Q: How can an antibody grip a site that mixes charged lysines, exposed backbone and a hydrophobic patch? The target is a CENP-V/GFA domain-containing protein from Basidiomycota.

Target sequence: MPHTGSCLCGSVQIKIASSHKSQIACHCNDCQITSGSAHSTNILAKQSDVEFKGDSVKNYDSKAASGNTVTRVFCGNCGSALAHKSKAFGDSMAVQTGTLPDFRKIPFEAELFTKDRWTGLQAINDAAQKETM

Starting antibody Fv: VH: QVQLVQSGAEVKKPGSSVKVSCKASGYTFTDFLISWVRQAPGQGLEYLGIINPYFNLKNYNEKFKGRVTITADKSTSTAYMELSSLRSEDTAVYYCARNVPDYQEGKFAYDVWGQGTMVTVSS VL: DVVMTQSPLSLPVTLGQPASISCRSSQSLLHNGVNNSLYWFQQRPGQSPRRLIYKVSNRASGVPDRFSGSGSGTDFTLKISRVEAEDVGVYYCMQVFQEPDTFGQGTKLEIK

Here is the predicted structure of the unmutated complex.
């Protein structure tokens, strides 16, 4: 069923119309920086299934090391990371599950960019280990 | 050794469809994306689209949206590109290329190309 | 779409002499100081394209050091310091800055 959540300050409300039974960890350097942590945690949802409501939704365009554009979506009031999108995701986007309480109990299906995993972390059991994407 | 091997040349009539295959070997197929690019005779290169085989995620050049379908079969390490409603101006060599557009160092973007598949559309 | 314009389109060069190919984009490929969205490819006669340069100036594996790339913003250059017979072919620049990826029209390098 749909998933709901919000940014830290509550000014952005999030709705995912699609149902997701797993999530993905991404260890790439950009995900470490934008999450302020060792990795991001995401679902891949069609952009048409994702709604961000609120006046504080902001976008930031960055270039991946390849030169491709990655758009980062965040709350401009509290700084919460909400999502990112790029050519690699097609008409989908990666939505940060830290803002979606349902996902605290949902297993990981894959870890991406495991070559960048911090040495203090272990691989997630039963998750596919992908050196890149 | 990393290789992309494509299916053989095709001759098609206008209005029909063509499906070109691209079999990968020498690397983990599901860790990389596959892009499709074409080259009409005597012309330059034109991007068609890309697929992430693991997540089945796709991006298409809007010029071809509705006519191009890109798929992958993980079990055979093979990507496919299908172009429908063929016209004479679709006559071209079709290439697949390995890609990782979000890779931190950029060194795998378009780094390996298939040998190309000639598609001729004639009435 | 970002339009990539190459100059010259035909480049006859004497064996052993330098060659320079220009590529200009219809919009700046520089974003917040980041300049990495430009690639160069070589297509020898009868062959598929081969990546020469990635991220403006990085030589791909197996590419001789006589090839170098440079540039920023809207203007980019591929240089060959000393042209050899094997360098005959068509050279393409490509941008990945904005979807869709687009290529220049090509520069045909010939030995005169």
């Amino acid at each position: 069923m749909p998933h709901t959540g919000s940014c830290l300050c509550g000014s952005v409300q999030i709705k995912i119309a699609s149902s997701h039974k797993s999530q993905i960890a991404c260890h790439c350097n950009d995900c470490q920086i934008t999450s302020g942590s060792a990795h991001s945690t995401n679902i891949l949802a069609k952009q048409s299934d994702v709604e961000f409501k609120g006046d504080s939704v902001k976008n930031y365009d960055s270039k991946a090391a390849s030169g491709n554009t990655v758009t980062r979506v965040f709350c401009g009031n509290c700084g919460s990371a909400l999502a990112h999108k790029s050519k690699a995701f097609g008409d989908s986007m990666a939505v940060q599950t830290g803002t979606l309480p349902d996902f605290r109990k949902i297993p990981f299906e894959a870890e991406l960019f495991t070559k960048d995993r911090w040495t203090g972390l272990q691989a997630i059991n039963d998750a596919a280990q992908k050196e890149t994407m | 050794q990393v290789q992309l091997v494509q299916s053989g040349a095709e001759v098609k009539k206008p209005g029909s469809s063509v499906k070109v295959s691209c079999k990968a070997s020498g690397y983990t197929f599901t860790d990389f994306l596959i892009s499709w690019v074409r080259q009409a005779p005597g012309q330059g290169l034109e991007y068609l689209g890309i697929i992430n085989p693991y997540f089945n995620l796709k991006n298409y050049n809007e010029k071809f949206k509705g006519r191009v379908t890109i798929t992958a079969d993980k079990s055979t390490s093979t990507a496919y590109m299908e172009l429908s409603s063929l016209r004479s101006e679709d006559t071209a060599v079709y290439y697949c290329a390995r890609n990782v557009p979000d890779y931190q160092e950029g060194k795998f973007a378009y780094d390996v190309w298939g040998q190309g598949t000639m598609v001729t559309v004639s009435s | 779409d970002v339009v990539m314009t190459q100059s010259p389109l035909s480049l006859p060069v004497t064996l052993g002499q330098p060659a320079s190919i220009s590529c200009r984009s219809s919009q700046s490929l520089l974003h917040n100081g980041v300049n990495n969205s430009l690639y160069w490819f070589q297509q020898r006669p009868g062959q598929s394209p081969r990546r020469l340069i990635y991220k403006v100036s990085n030589r791909a594996s197996g590419v001789p050091d006589r090839f170098s790339g440079s540039g920023s913003g809207t203007d980019f250059t591929l240089k060959i310091s000393r042209v050899e017979a094997e360098d005959v072919g068509v050279y393409y620049c490509m941008q990945v800055f904005q979807e869709p990826d687009t290529f220049g029209q090509g520069t045909k390098l010939e030995i005169k």

A: Each feature invites different chemistry: salt bridges, hydrogen bonds or nonpolar packing. All structures and outcomes here are computed predictions, not measurements. H: and L: mark the antibody's heavy and light chains, unprefixed residues are the target's, and numbering is sequential along each chain.

Q: Each trial is compared with the baseline, the best design so far. What do H:Q104H and L:N36L do?

A: H:Gln104 rests against Asn29, and L:Asn36 hydrogen-bonds to the backbone of Ala64 and Ala65. The variant is expected to be a weaker binder and is dropped. Histidine only grazes Ala65 and Lys115, leucine meets Lys63, and H:Asp31 loses its bonds to Thr132 and Met133. Either mutation could be responsible.

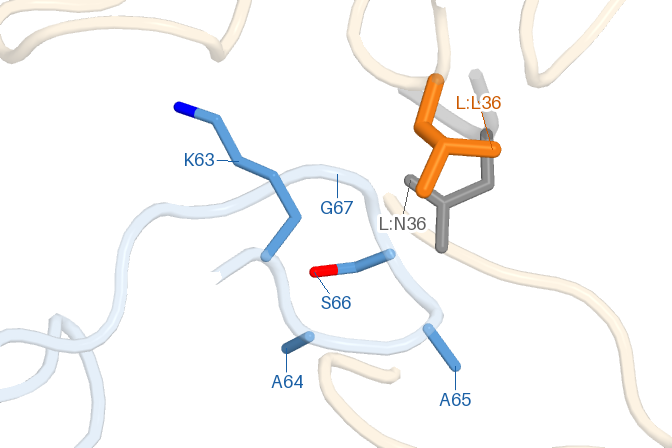
L:N36L beside Lys63 through Gly67, with the old side chain gray, the new orange and target residues blue. Dashes in these pictures mark polar contacts in a single prediction; some don't hold up in repeat predictions, and the text doesn't count them.

Q: What about H:F108Y with H:A109P?

A: Neither original residue has a steady target contact. This pair is expected to make a much stronger binder and becomes the baseline. Proline sits against Ser66, while tyrosine brushes Ala65 and Ser66. Proline may stiffen CDR-H3, though neither mutation is tested alone.

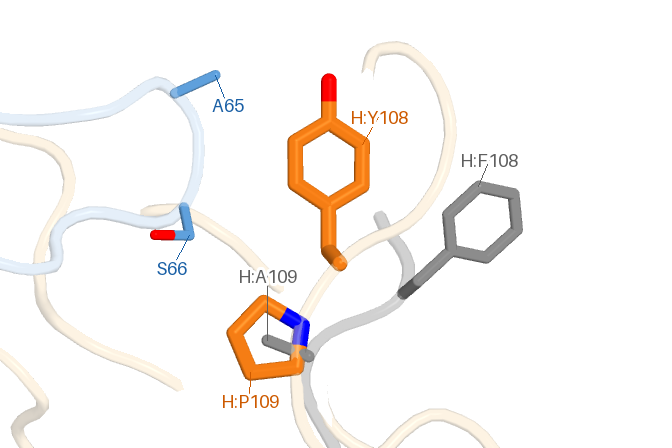
H:F108Y and H:A109P near Ala65 and Ser66, with the old binder laid onto the new pose.

Q: And H:Y54F, H:Y103F and L:F97R?

A: H:Tyr54 touches Lys130, H:Tyr103 contacts Cys28, Asp30 and Phe113, and L:Phe97 bonds through its backbone to Lys63 and Thr69. A much weaker binder is expected, so the baseline stays. The pose shifts: H:Phe103 moves toward Val70 and Phe89, and the arginine's backbone bonds to Lys87. That rearrangement probably costs more than it gains.

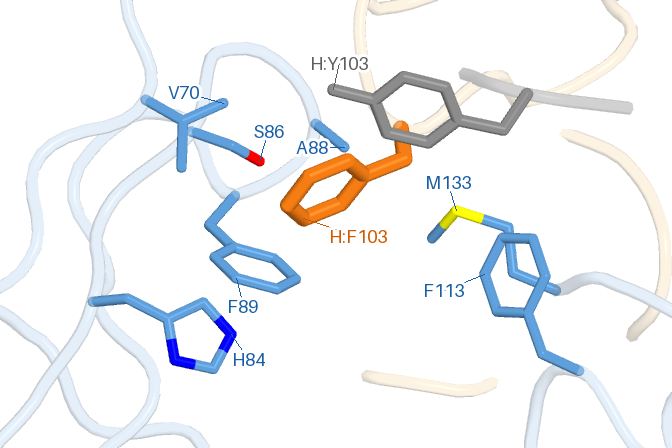
H:Y103F near Val70, His84 and Phe89, with the old binder laid onto the new pose.

Q: How do H:L57F and L:F97Y fare?

A: H:Leu57 lies against Phe89 and Ser92, and L:Phe97 against Lys63. The result is expected to bind more weakly and is set aside. Phenylalanine adds Leu44 and tyrosine keeps the old partners, so the contacts don't explain the decline.

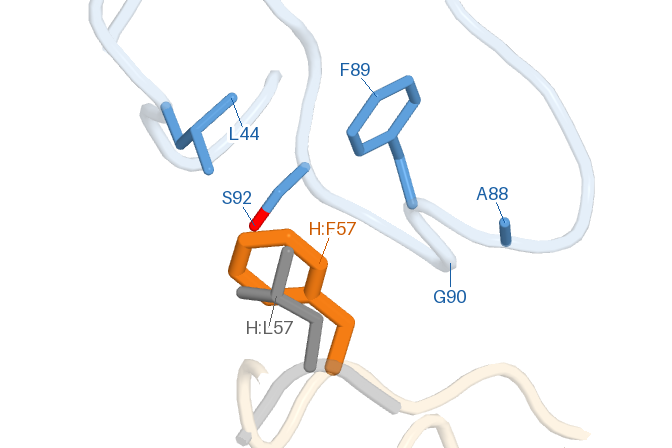
H:L57F beside Leu44, Phe89 and Ser92.

Q: What happens with H:D102P and H:Y103N?

A: H:Asp102 hydrogen-bonds to Ser66 and Asn68, and H:Tyr103 to Asp30. The prediction is a stronger binder, and both mutations carry forward. Proline leans on Asn68, asparagine skims Asp30, Ala64 and Phe113, and the L:Val96 backbone gains a bond to Asn68. Loop shape may matter more than the lost bonds.

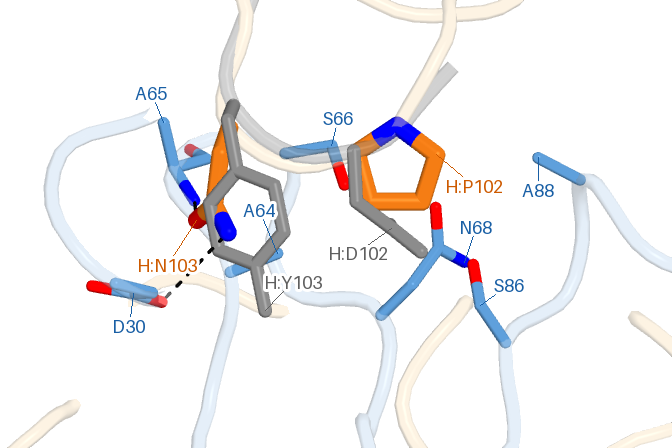
H:D102P and H:Y103N near Asp30, Ser66 and Asn68.

Q: And H:N52G, H:L57I and L:S37G?

A: H:Asn52 and L:Ser37 bond to the backbone of Ala88 and Gly67 respectively, while H:Leu57 now spans Leu44, Phe89 and Ser92. Expected to be a far weaker binder, this variant is discarded. Both bonds vanish, and isoleucine reaches only Phe89, plausibly loosening three anchors at once.

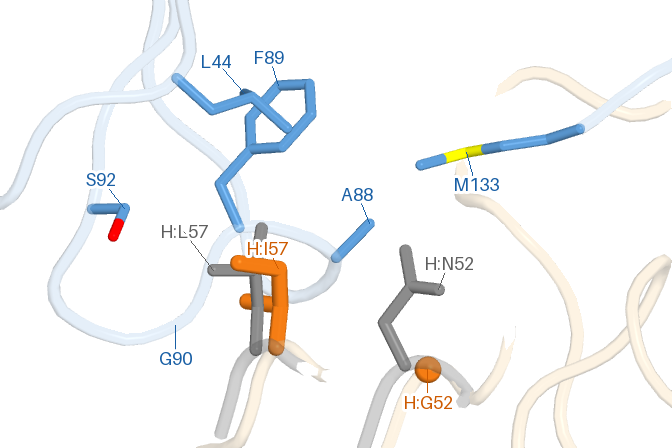
H:L57I and H:N52G near Leu44, Ala88 and Phe89.

Q: What comes of H:K58T, H:N99D and H:E105P?

A: H:Lys58 shares a backbone bond with Asp91, H:Asn99 grazes Lys87, and H:Glu105 grazes Ala65. This design is expected to be a stronger binder and takes over as the baseline. Threonine keeps the bond, aspartate forms a salt bridge with Lys87 as two light-chain bridges to it disappear, and proline meets Lys115 and Thr132. Charge pairing and loop packing may both help.

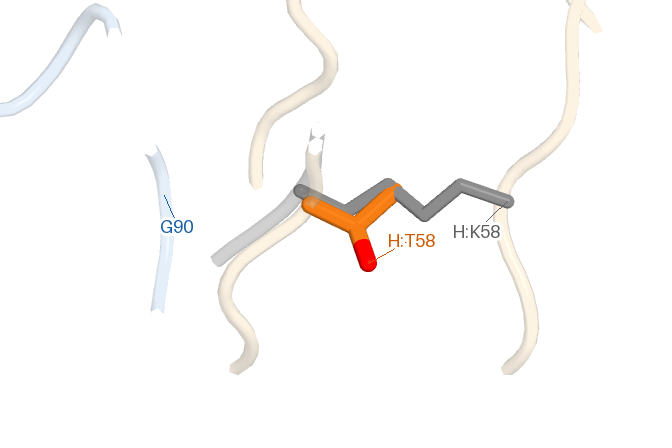
H:K58T beside Gly90.

Q: How about H:Y54F, H:F55Y and H:L57W?

A: H:Tyr54 touches Lys130; H:Phe55 covers Ile24, Leu44, Leu112 and Met133; H:Leu57 adjoins Phe89. Predicted binding is much weaker, and the baseline holds. H:Phe54 scarcely reaches Lys130, tryptophan keeps leucine's partners, and H:Tyr55 retains only Ile24. Its hydroxyl may suit the nonpolar patch poorly, or tryptophan may crowd it.

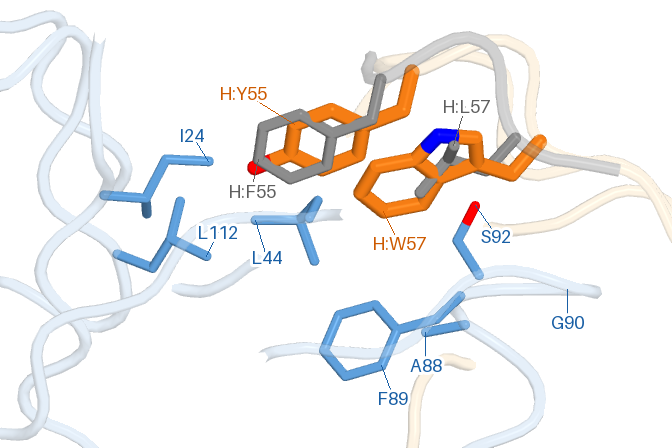
H:L57W and H:F55Y among Ile24, Leu44, Phe89 and Leu112.

Q: What of H:N52I with L:Y39S?

A: H:Asn52 bonds to the backbone of Ala88, and L:Tyr39 to that of Ser66. The pair is expected to yield a much weaker binder and is not kept. Isoleucine contacts Ala88 and Phe89, while serine has no steady partner. The new packing apparently cannot replace those bonds.

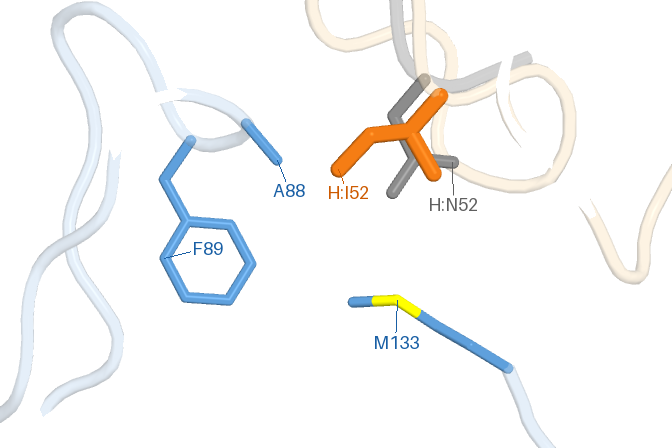
H:N52I near Ala88, Phe89 and Met133.

Q: And H:L33F with H:T58R?

A: H:Leu33 rests on Lys87 and Ala88, and H:Thr58 pairs backbones with Asp91. A weaker binder is expected, leaving the baseline in place. Both replacements keep those contacts, but H:Leu57 loses Leu44 and Ser92, and H:Pro102 loses Val70. Extra bulk may nudge the interface out of alignment.

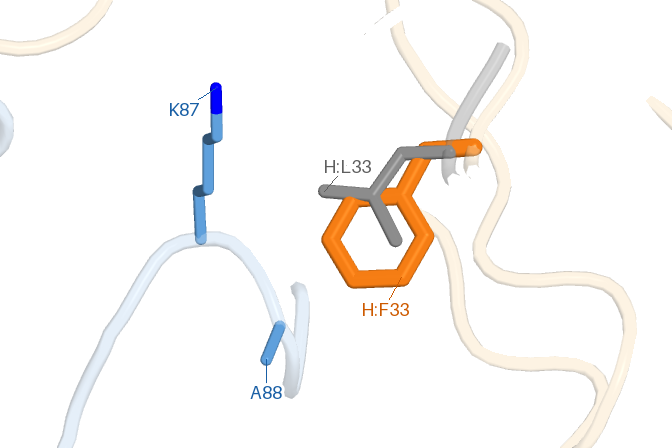
H:L33F beside Lys87 and Ala88.

Q: What follows from H:F55L, H:L57D and L:S37D?

A: H:Phe55 and H:Leu57 cover the patch around Leu44, and L:Ser37 bonds to Gly67. The variant is expected to be a far weaker binder and is dropped. Its placement is too uncertain to assign contacts, though burying aspartate against nonpolar surface would likely be costly.

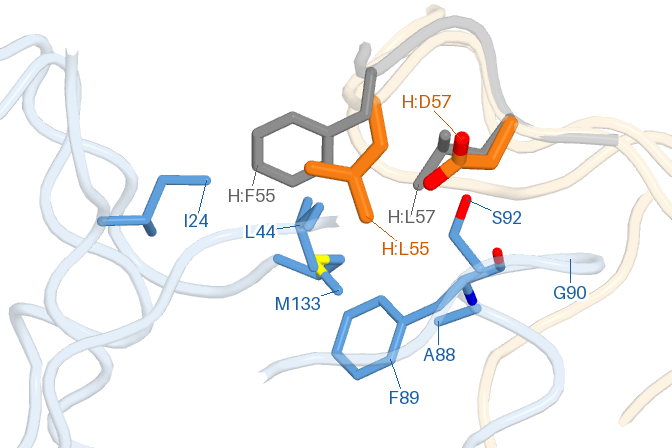
H:L57D and H:F55L near Ile24, Leu44 and Phe89, with the variant laid onto the earlier design's pose.

Q: How does the trial of H:T30D, H:Y54R and L:S37H go?

A: The H:Thr30 backbone and H:Tyr54 engage Lys130, while L:Ser37 holds Gly67. Much weaker binding is predicted, so none is retained. Aspartate grazes Met133, histidine loses the Gly67 bond, and arginine bonds to Met133 but sits near Lys130, whose bridge to H:Asp31 breaks. Repulsion between the positive charges probably contributes.

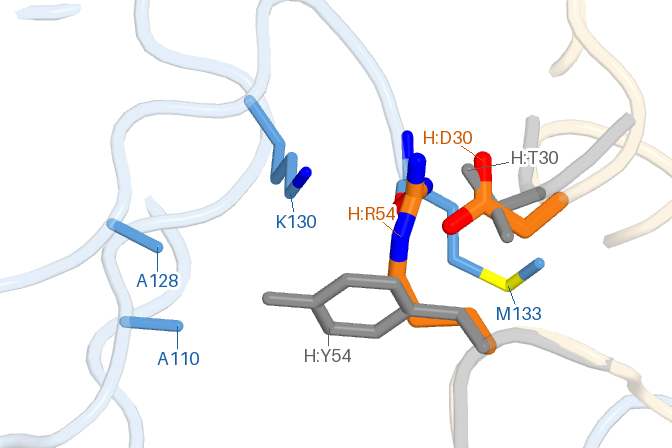
H:Y54R and H:T30D near Lys130 and Met133.

Q: And H:T30E, H:D99E and L:S37T?

A: The original residues bond to Lys130, Lys87 and Gly67 respectively. This combination is expected to be a weaker binder, and the baseline stands. Those bonds survive, but H:Leu57 loses Leu44, and H:Pro102 loses Val70 and Lys87. Larger side chains may disturb the fit.

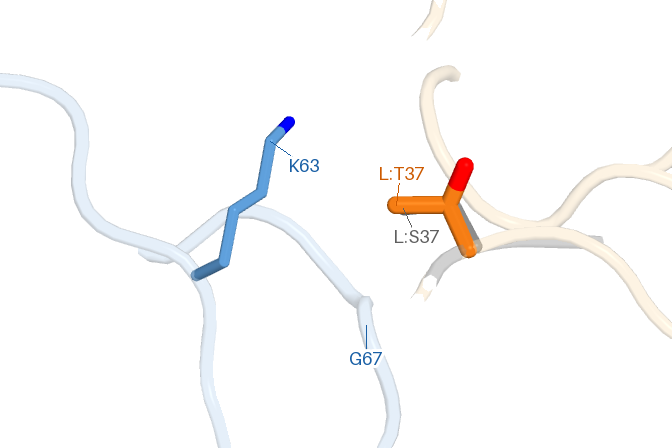
L:S37T beside Lys63 and Gly67.

Q: What about H:Y54F with L:N36L?

A: H:Tyr54 lies against Lys130, and L:Asn36 bonds to Ala64 and Ala65. Binding is expected to be about the same, and the baseline is kept. Phenylalanine touches Ala110 and Lys130. Leucine loses asparagine's bonds, but L:Lys55 gains one to Ala65, perhaps compensating. Neither the hydroxyl nor the amide seems essential here.

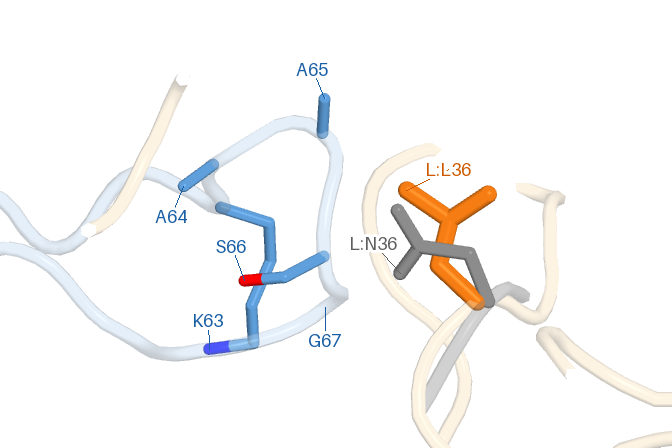
L:N36L beside Lys63 through Gly67.

Q: And H:D31Y, H:Y54D and L:N36H?

A: H:Asp31 forms a salt bridge with Lys130, H:Tyr54 touches that lysine, and L:Asn36 bonds to Ala64 and Ala65. A much weaker binder is expected, and the mutations are discarded. H:Asp54 takes over the bridge, tyrosine and histidine make only glancing contacts, and H:Leu57 loses Leu44 and Ser92. A relocated bridge seemingly cannot offset the losses around it.

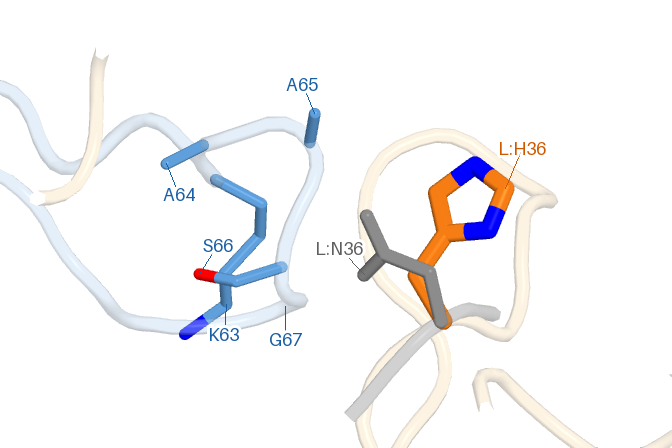
L:N36H beside Lys63 through Gly67.

Q: Which design is best overall?

A: It carries H:K58T, H:N99D, H:D102P, H:Y103N, H:E105P, H:F108Y and H:A109P, with the light chain unchanged. It is expected to be a much stronger binder than the start, and its interface is confidently modelled.

Final sequence: VH: QVQLVQSGAEVKKPGSSVKVSCKASGYTFTDFLISWVRQAPGQGLEYLGIINPYFNLTNYNEKFKGRVTITADKSTSTAYMELSSLRSEDTAVYYCARDVPPNQPGKYPYDVWGQGTMVTVSS VL: DVVMTQSPLSLPVTLGQPASISCRSSQSLLHNGVNNSLYWFQQRPGQSPRRLIYKVSNRASGVPDRFSGSGSGTDFTLKISRVEAEDVGVYYCMQVFQEPDTFGQGTKLEIK

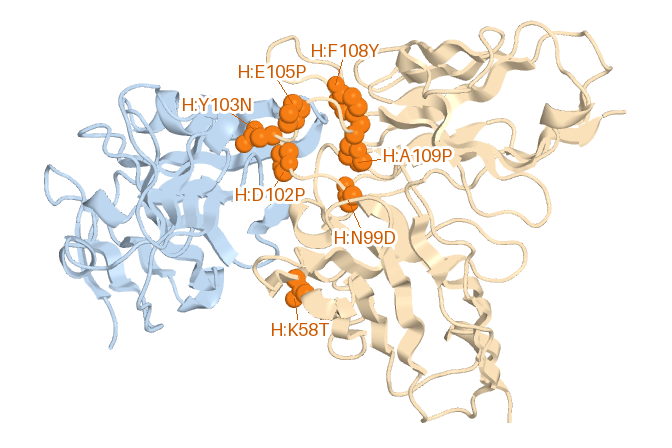
The final complex, with the target pale blue, the binder pale orange and side chains that differ from the start as orange spheres.

Q: What does this target want from a binder?

A: The predictions favor nonpolar H:Phe55 and H:Leu57 on the patch around Leu44, an aromatic ring at H:54 beside Lys130, and H:Asp31 and H:Asp99 paired with Lys130 and Lys87 respectively. They also favor hydrogen bonds to target backbone from H:Asn52, L:Ser37 and L:Tyr39, and a proline-rich CDR-H3. Because the mutations come in groups, these individual roles are inferences. The predictions argue against charge at H:54 or H:57, extra bulk at H:33, H:57 or L:37, and removing those backbone bonds.